User: The target is Altered inheritance of mitochondria protein 19, from Mortierellaceae.

Target sequence: MATTSASALEYQRSTLYRLAASPYPEWSLSALCAASIPAAARLSPAMPHFGIVMGFSAIWAGSGYMKYVGDAENGSGTTTAWCLTYLFLNLRRTIRQPKPMPSLLVAGVFSNLVISGRKTLEVEFGI

Starting minibinder: QHHFVAFTLHVQGAPVRRLRRERERRRRRRPPPEERRREIRRLQGLEEFVRFLHELQIRILLA

The two are predicted to dock like this:
């Protein structure tokens, strides 16, 4: 099955395209973020402040809702912007103190950036 | 870094402008049916949400 790498690449593009129109990546990230609230409330030094965690969970739930109502362009843009903001605030801490939950959040953020960031680049810059 | 912040703010600013234009376009029509009024109210809510996020993002990234 390695004989047609173009077909595998096209299949991956189709999957990314479907996910970019779907709210499920954002809602999964929002749920993961919400699941981390107890760890943030215990004032773990590896976790962002619980208010930040709650805020991002609400933001990604809202951007997922935007995709749900059919506004995938604006939802993808909102998701991308706030995933970038999350990394701006929290990436260095997670790299320096790699605990399971903060690492999962960063992994989910990067996954959402691949999905929605591609859509956002297409919308804004014609790529 | 300046390019990162500028890109992030641009990405969030575009939804604000798009939702404002759509809401204004629908509001300018002749008195709408009740279903259209509910849709305009939903667009208002989305615009307020996204505008709040943009203002918050400015404070976070430029502070």
């Amino acid at each position: 099955m390695a004989t047609t790498s173009a077909s595998a690449l096209e299949y991956q593009r189709s999957t990314l395209y479907r996910l970019a129109a779907s709210p499920y990546p954002e809602w999964s990230l929002s749920a993961l973020c919400a699941a981390s609230i107890p760890a943030a409330a215990r004032l773990s030094p590896a976790m962002p402040h619980f208010g930040i965690v709650m805020g991002f969970s609400a933001i990604w739930a809202g951007s997922g809702y935007m995709k749900y109502v059919g506004d995938a362009e604006n939802g993808s843009g909102t998701t991308t912007a706030w995933c970038l903001t999350y990394l701006f605030l929290n990436l260095r801490r997670t790299i320096r103190q790699p605990k399971p939950m903060p690492s999962l959040l960063v992994a989910g953020v990067f996954s959402n950036l691949v999905i929605s960031g591609r859509k956002t680049l297409e919308v804004e810059f014609g790529i | 870094q300046h390019h990162f912040v500028a890109f992030t703010l641009h990405v969030q600013g575009a939804p604000v402008r798009r939702l404002r234009r759509e809401r204004e376009r629908r509001r300018r029509r002749r008195p709408p049916p009740e279903e259209r009024r509910r849709e305009i109210r939903r667009l208002q809510g989305l615009e307020e949400f996204v505008r709040f996020l943009h203002e918050l993002q400015i404070r976070i990234l430029l502070a």

Reply: All structures and binding changes here are computed predictions, not measurements.

User: The first candidate is Q57V. In the binder's second helix, Q57 hydrogen-bonds to target T85 and the backbone of A81, and rests against W82. Could this weaken the interaction?

Reply: Yes, it likely weakens it greatly. No reliable bound arrangement emerges. Valine's short, nonpolar side chain cannot make either hydrogen bond, which probably explains the loss. The starting design remains the incumbent.

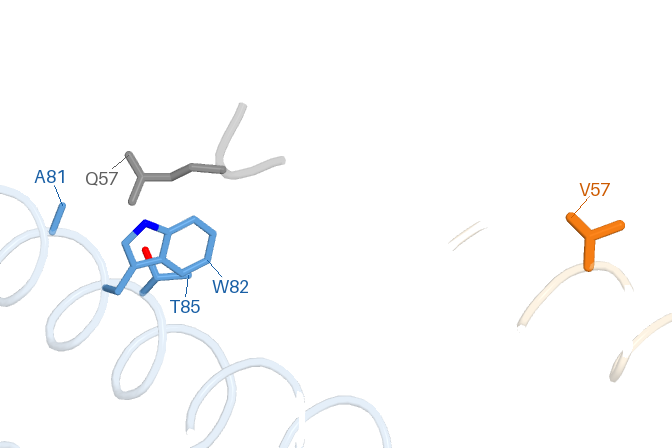
Q57V laid onto the earlier design's pose, with the old side chain gray, the new one orange, and target A81, W82 and T85 blue. Dashes in these pictures mark polar contacts in a single prediction; only those that persist from model to model count as bonds in the text.

User: P15, in the binder's first helix, touches target N74. If P15V were built, would it beat the incumbent at binding?

Reply: Most likely, yes, by a wide margin. V15 touches both N74 and G77, although binder V11 loses contact with target T80 and A81. Valine may fill the space beside the tiny glycine, and removing proline may steady the helix. P15V is carried forward.

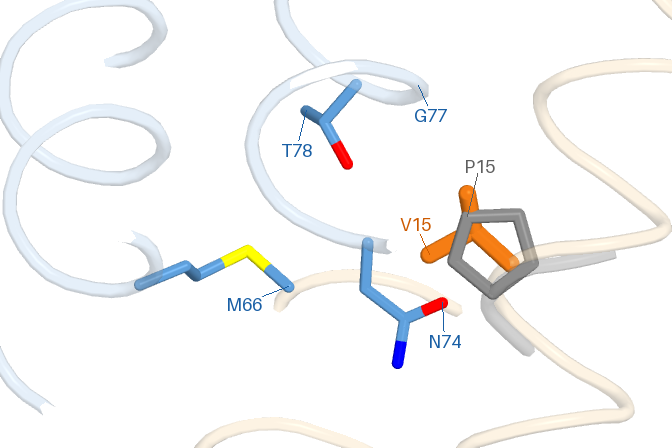
P15V with target M66, N74, G77 and T78.

User: Q57M replaces the binder glutamine that contacts target A81, W82 and T85. Is it expected to keep, gain or lose binding?

Reply: It is likely to lose a great deal, and is dropped. The binder cannot be placed with confidence. Methionine is about as long as glutamine but lacks its amide, suggesting that size alone does not satisfy this site.

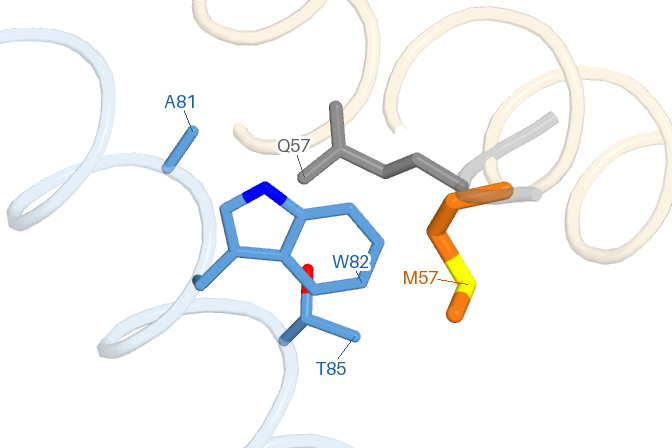
Q57M beside target A81, W82 and T85.

User: Binder V50, in the second helix, leans on target M66. Up, down, or flat: binding after V50A?

Reply: Up, in the prediction. A50 only grazes M66, but binder V11, L19 and L46 gain contacts with target A81, N74 and M66, respectively, while binder Q12 loses A81. A smaller side chain may let its neighbors settle closer. V50A joins P15V in the incumbent.

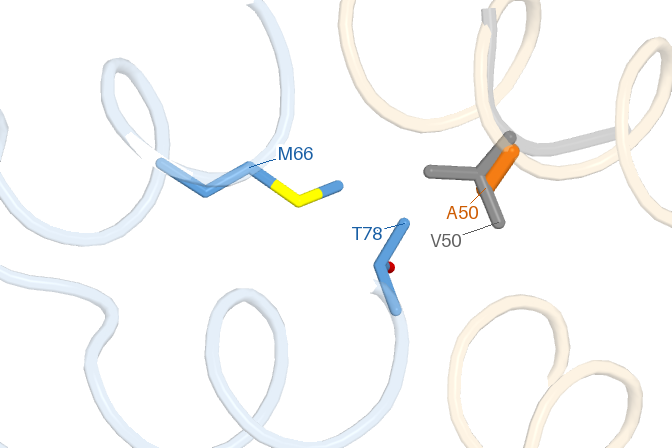
V50A with target M66 and T78.

User: Q57N shortens the binder side chain that bonds to target A81 and T85 and touches W82. Is it predicted to improve on the incumbent?

Reply: No, they are roughly equal, so Q57 stays. N57 keeps the W82 contact and T85 hydrogen bond but loses the bond to A81. Binder V11 and L46 also lose target A81 and M66, respectively. An amide that still reaches T85 seems sufficient.

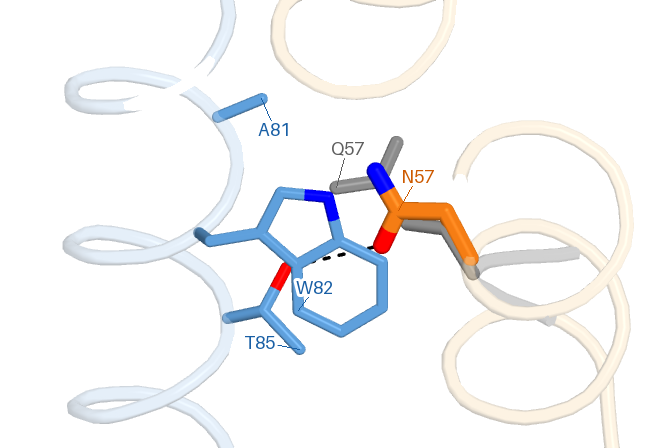
Q57N beside target A81, W82 and T85.

User: L56, in the binder's second helix, lies against target W82. Could L56K weaken the interaction?

Reply: Yes, it likely weakens it severely. The prediction finds no dependable way to seat this candidate. Leucine offers the tryptophan ring a nonpolar surface, whereas lysine probably brings a charge that is costly to bury. L56 stays.

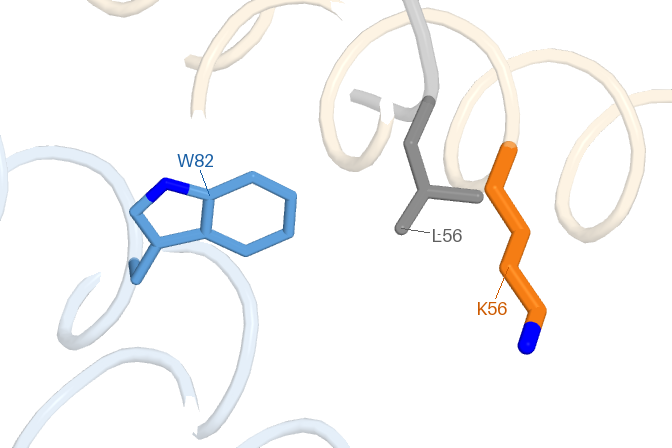
L56K next to target W82.

User: R18, in the binder's first helix, hydrogen-bonds to target N74 and forms a salt bridge with E124. If built, would R18E outdo the incumbent?

Reply: Probably not; it is predicted to fall far short, and is set aside. Its placement on the target is uncertain. Reversing the charge removes the salt bridge partner and plausibly repels E124.

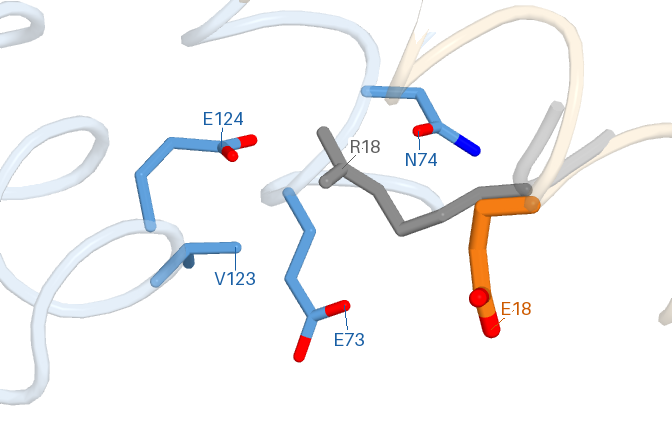
R18E laid onto the earlier design's pose, with target E73, N74, V123 and E124.

User: Q12, also in the binder's first helix, hydrogen-bonds to target W82. Should Q12T keep, gain or lose binding?

Reply: It is likely to lose heavily. T12 only brushes A81 and W82, and binder V11 and L46 lose target A81 and M66, respectively. Threonine is polar but apparently too short to preserve the hydrogen bond. Q12 stays.

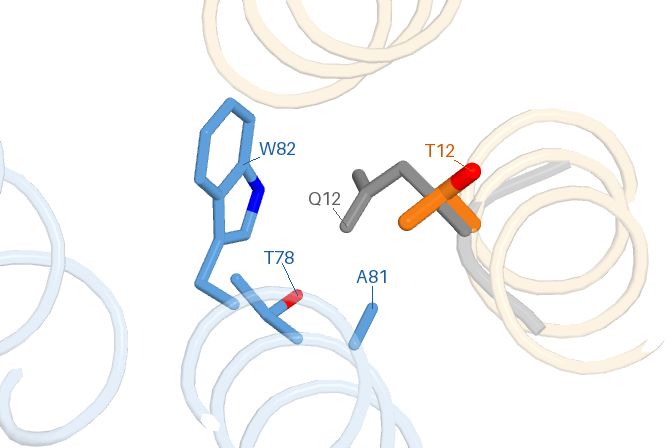
Q12T with target T78, A81 and W82.

User: Binder P33 sits in a loop with no lasting target contact. Is binding up, down, or flat after P33G?

Reply: Up, as modelled. G33 has no lasting contact either, so the contacts do not explain the gain. A more flexible loop might help the helices settle, but that is speculation. The incumbent becomes P15V/P33G/V50A.

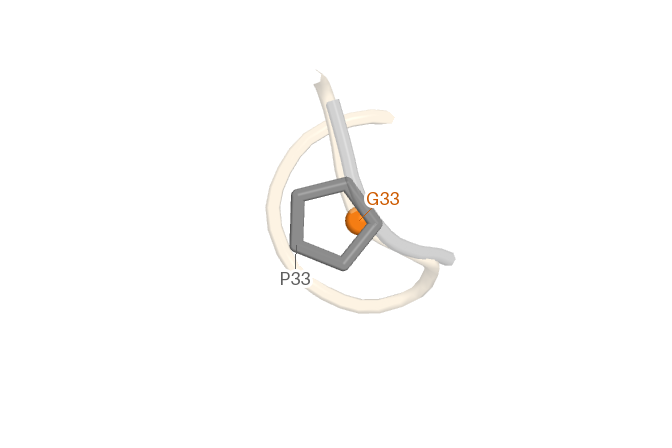
P33G, with no target residue near enough to be drawn.

User: F4, early in the binder's first helix, rests on target L84 and F88. Is F4G a predicted improvement?

Reply: No, it is about even, and is not adopted. G4 hardly reaches F88, but binder V5 now meets that ring. This neighbor may partly replace the lost nonpolar contact.

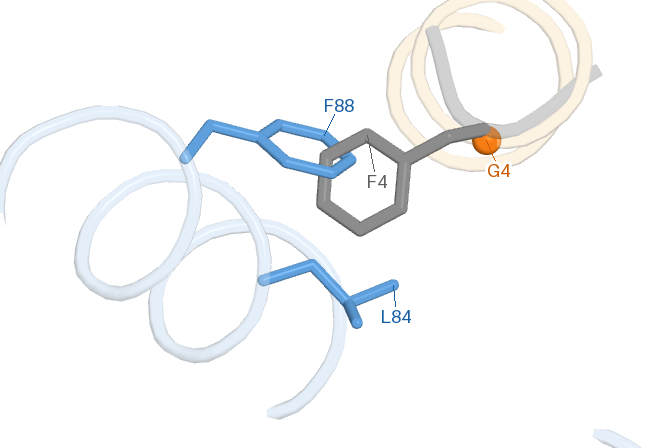
F4G beside target L84 and F88.

User: Binder Q12 still hydrogen-bonds to target W82. Could Q12T weaken the interaction now that the incumbent carries P33G?

Reply: Yes, it likely weakens it. T12 merely skims A81, while binder V11 and L19 lose target A81 and N74, respectively. The setback is less severe than before, but again suggests that glutamine's reach matters. The incumbent stands.

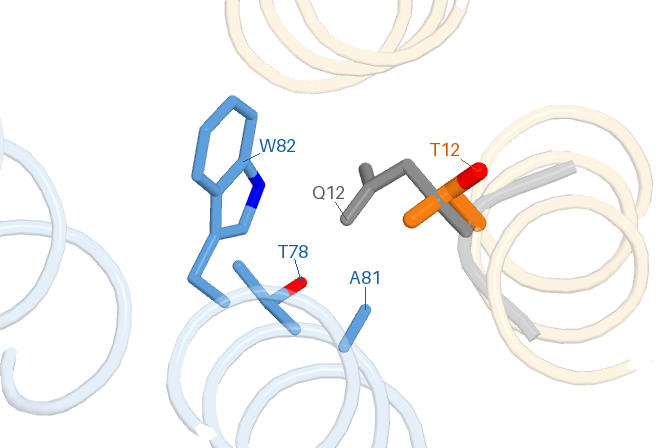
Q12T near target T78, A81 and W82.

User: F49, in the binder's second helix, covers target G62 and M66. Assuming F49L were built, would it beat the incumbent?

Reply: Probably not; it is expected to fall short. L49 makes no consistent target contact. Glycine leaves room on the target helix that a broad aromatic ring can probably fill and leucine cannot. F49 is retained.

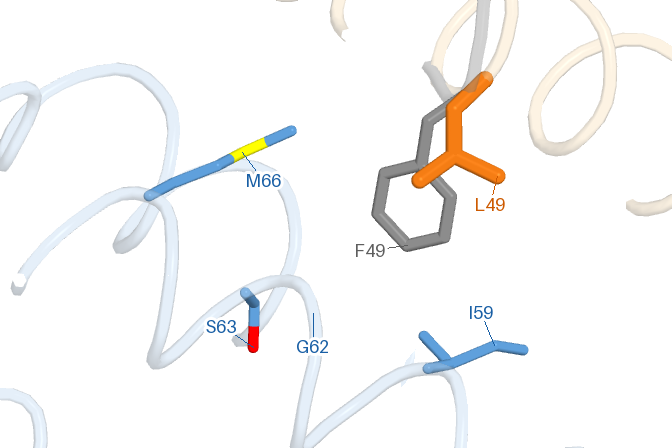
F49L with target I59, G62, S63 and M66.

User: R18M replaces the binder arginine paired with target N74 and E124. Is binding expected to hold, rise or fall?

Reply: It is likely to fall sharply, so R18 stays. No trustworthy complex is predicted. Methionine is long but neutral, which suggests that avoiding repulsion is not enough and that arginine's polar bonds themselves matter.

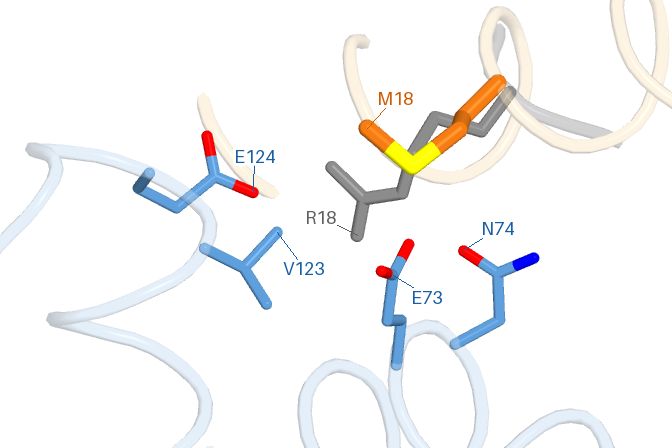
R18M laid onto the earlier design's pose, with target E73, N74, V123 and E124.

User: Binder Q57 still engages target A81, W82 and T85. Is Q57N predicted to improve on the current incumbent?

Reply: No, it is roughly equal again. N57 holds W82 and the T85 hydrogen bond, while both it and binder V11 lose target A81. This supports the idea that the backbone bond is dispensable. The substitution is not carried forward.

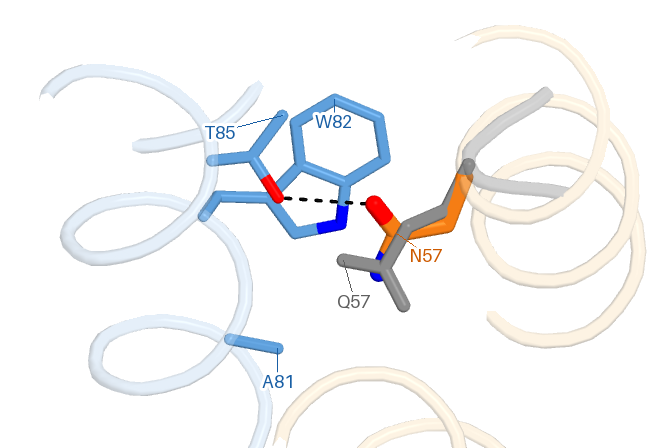
Q57N near target A81, W82 and T85.

User: R42, in the binder's second helix, touches target V69. Could R42A weaken the interaction?

Reply: Unlikely; predicted binding stays similar. A42 has no stable contact with the target. R42 makes no salt bridge or hydrogen bond across the interface, and its contact with V69 seems to add little. The incumbent is unchanged.

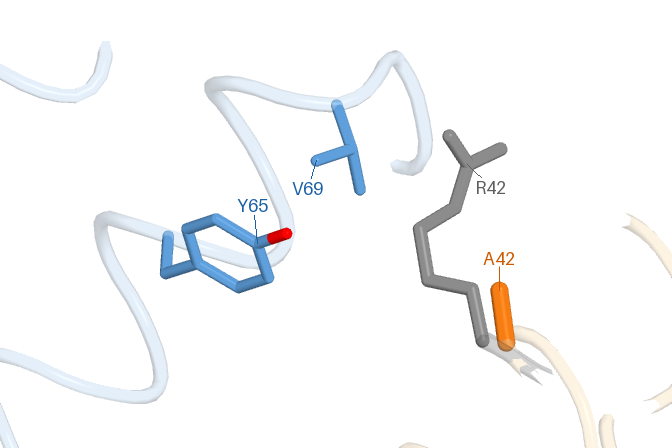
R42A beside target Y65 and V69.

User: R18H puts histidine where the binder bonds to target N74 and E124. If built, would this candidate beat the incumbent?

Reply: Probably not; it is predicted to trail far behind, and is dropped. H18 keeps no regular target contact. Histidine is shorter than arginine and mostly uncharged at neutral pH, so it probably supplies neither the reach nor the charge.

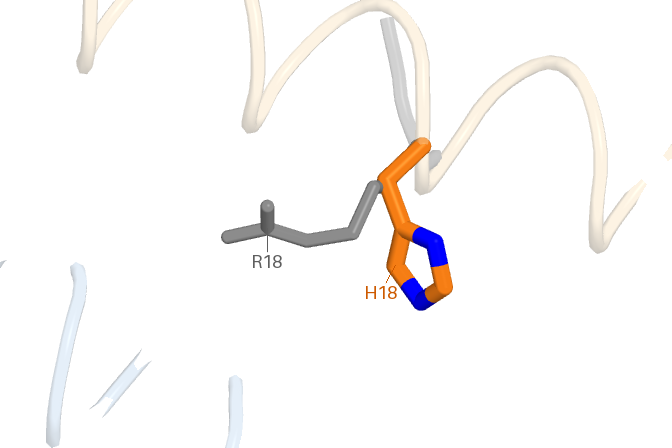
R18H with the old binder laid onto the new pose and no target residue near enough to be drawn.

User: Which design is best overall?

Reply: P15V/P33G/V50A, which has a confidently modelled interface and is predicted to bind far better than the start.

Its sequence: QHHFVAFTLHVQGAVVRRLRRERERRRRRRPPGEERRREIRRLQGLEEFARFLHELQIRILLA

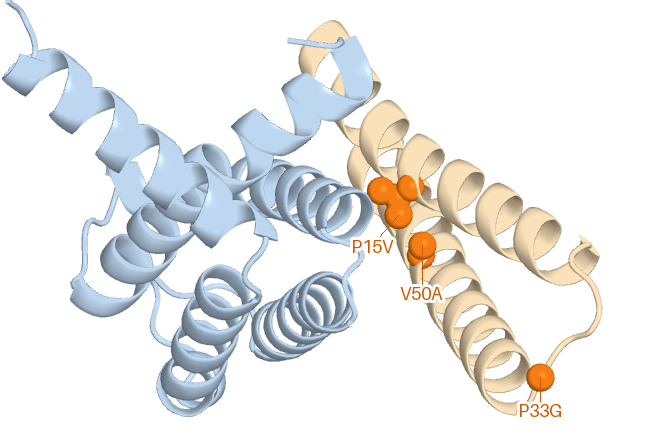
The whole final complex, with the target pale blue, the binder pale orange and the P15V/P33G/V50A substitutions as orange spheres.

User: What does this target want from a binder?

Reply: The predictions favor two helices that present a largely nonpolar face with three polar anchors. These are arginine at binder position 18 for target N74 and E124, glutamine at 12 for target W82, and either glutamine or asparagine at 57 for target T85.

Around the anchors, they favor leucine at binder position 56 against target W82, phenylalanine at 49 over target G62 and M66, and valine at 15 beside target N74 and G77. Small residues do well at 50 and in the loop at 33, while binder F4 and R42 each appear dispensable. Binder F7, V11, L53, I60 and L61 add nonpolar contacts, though no candidate tests them.

For predicted binding, avoid removing the positive charge at 18, replacing the amide at 57 with a nonpolar group, putting lysine at 56, or shrinking the side chains at 12 and 49.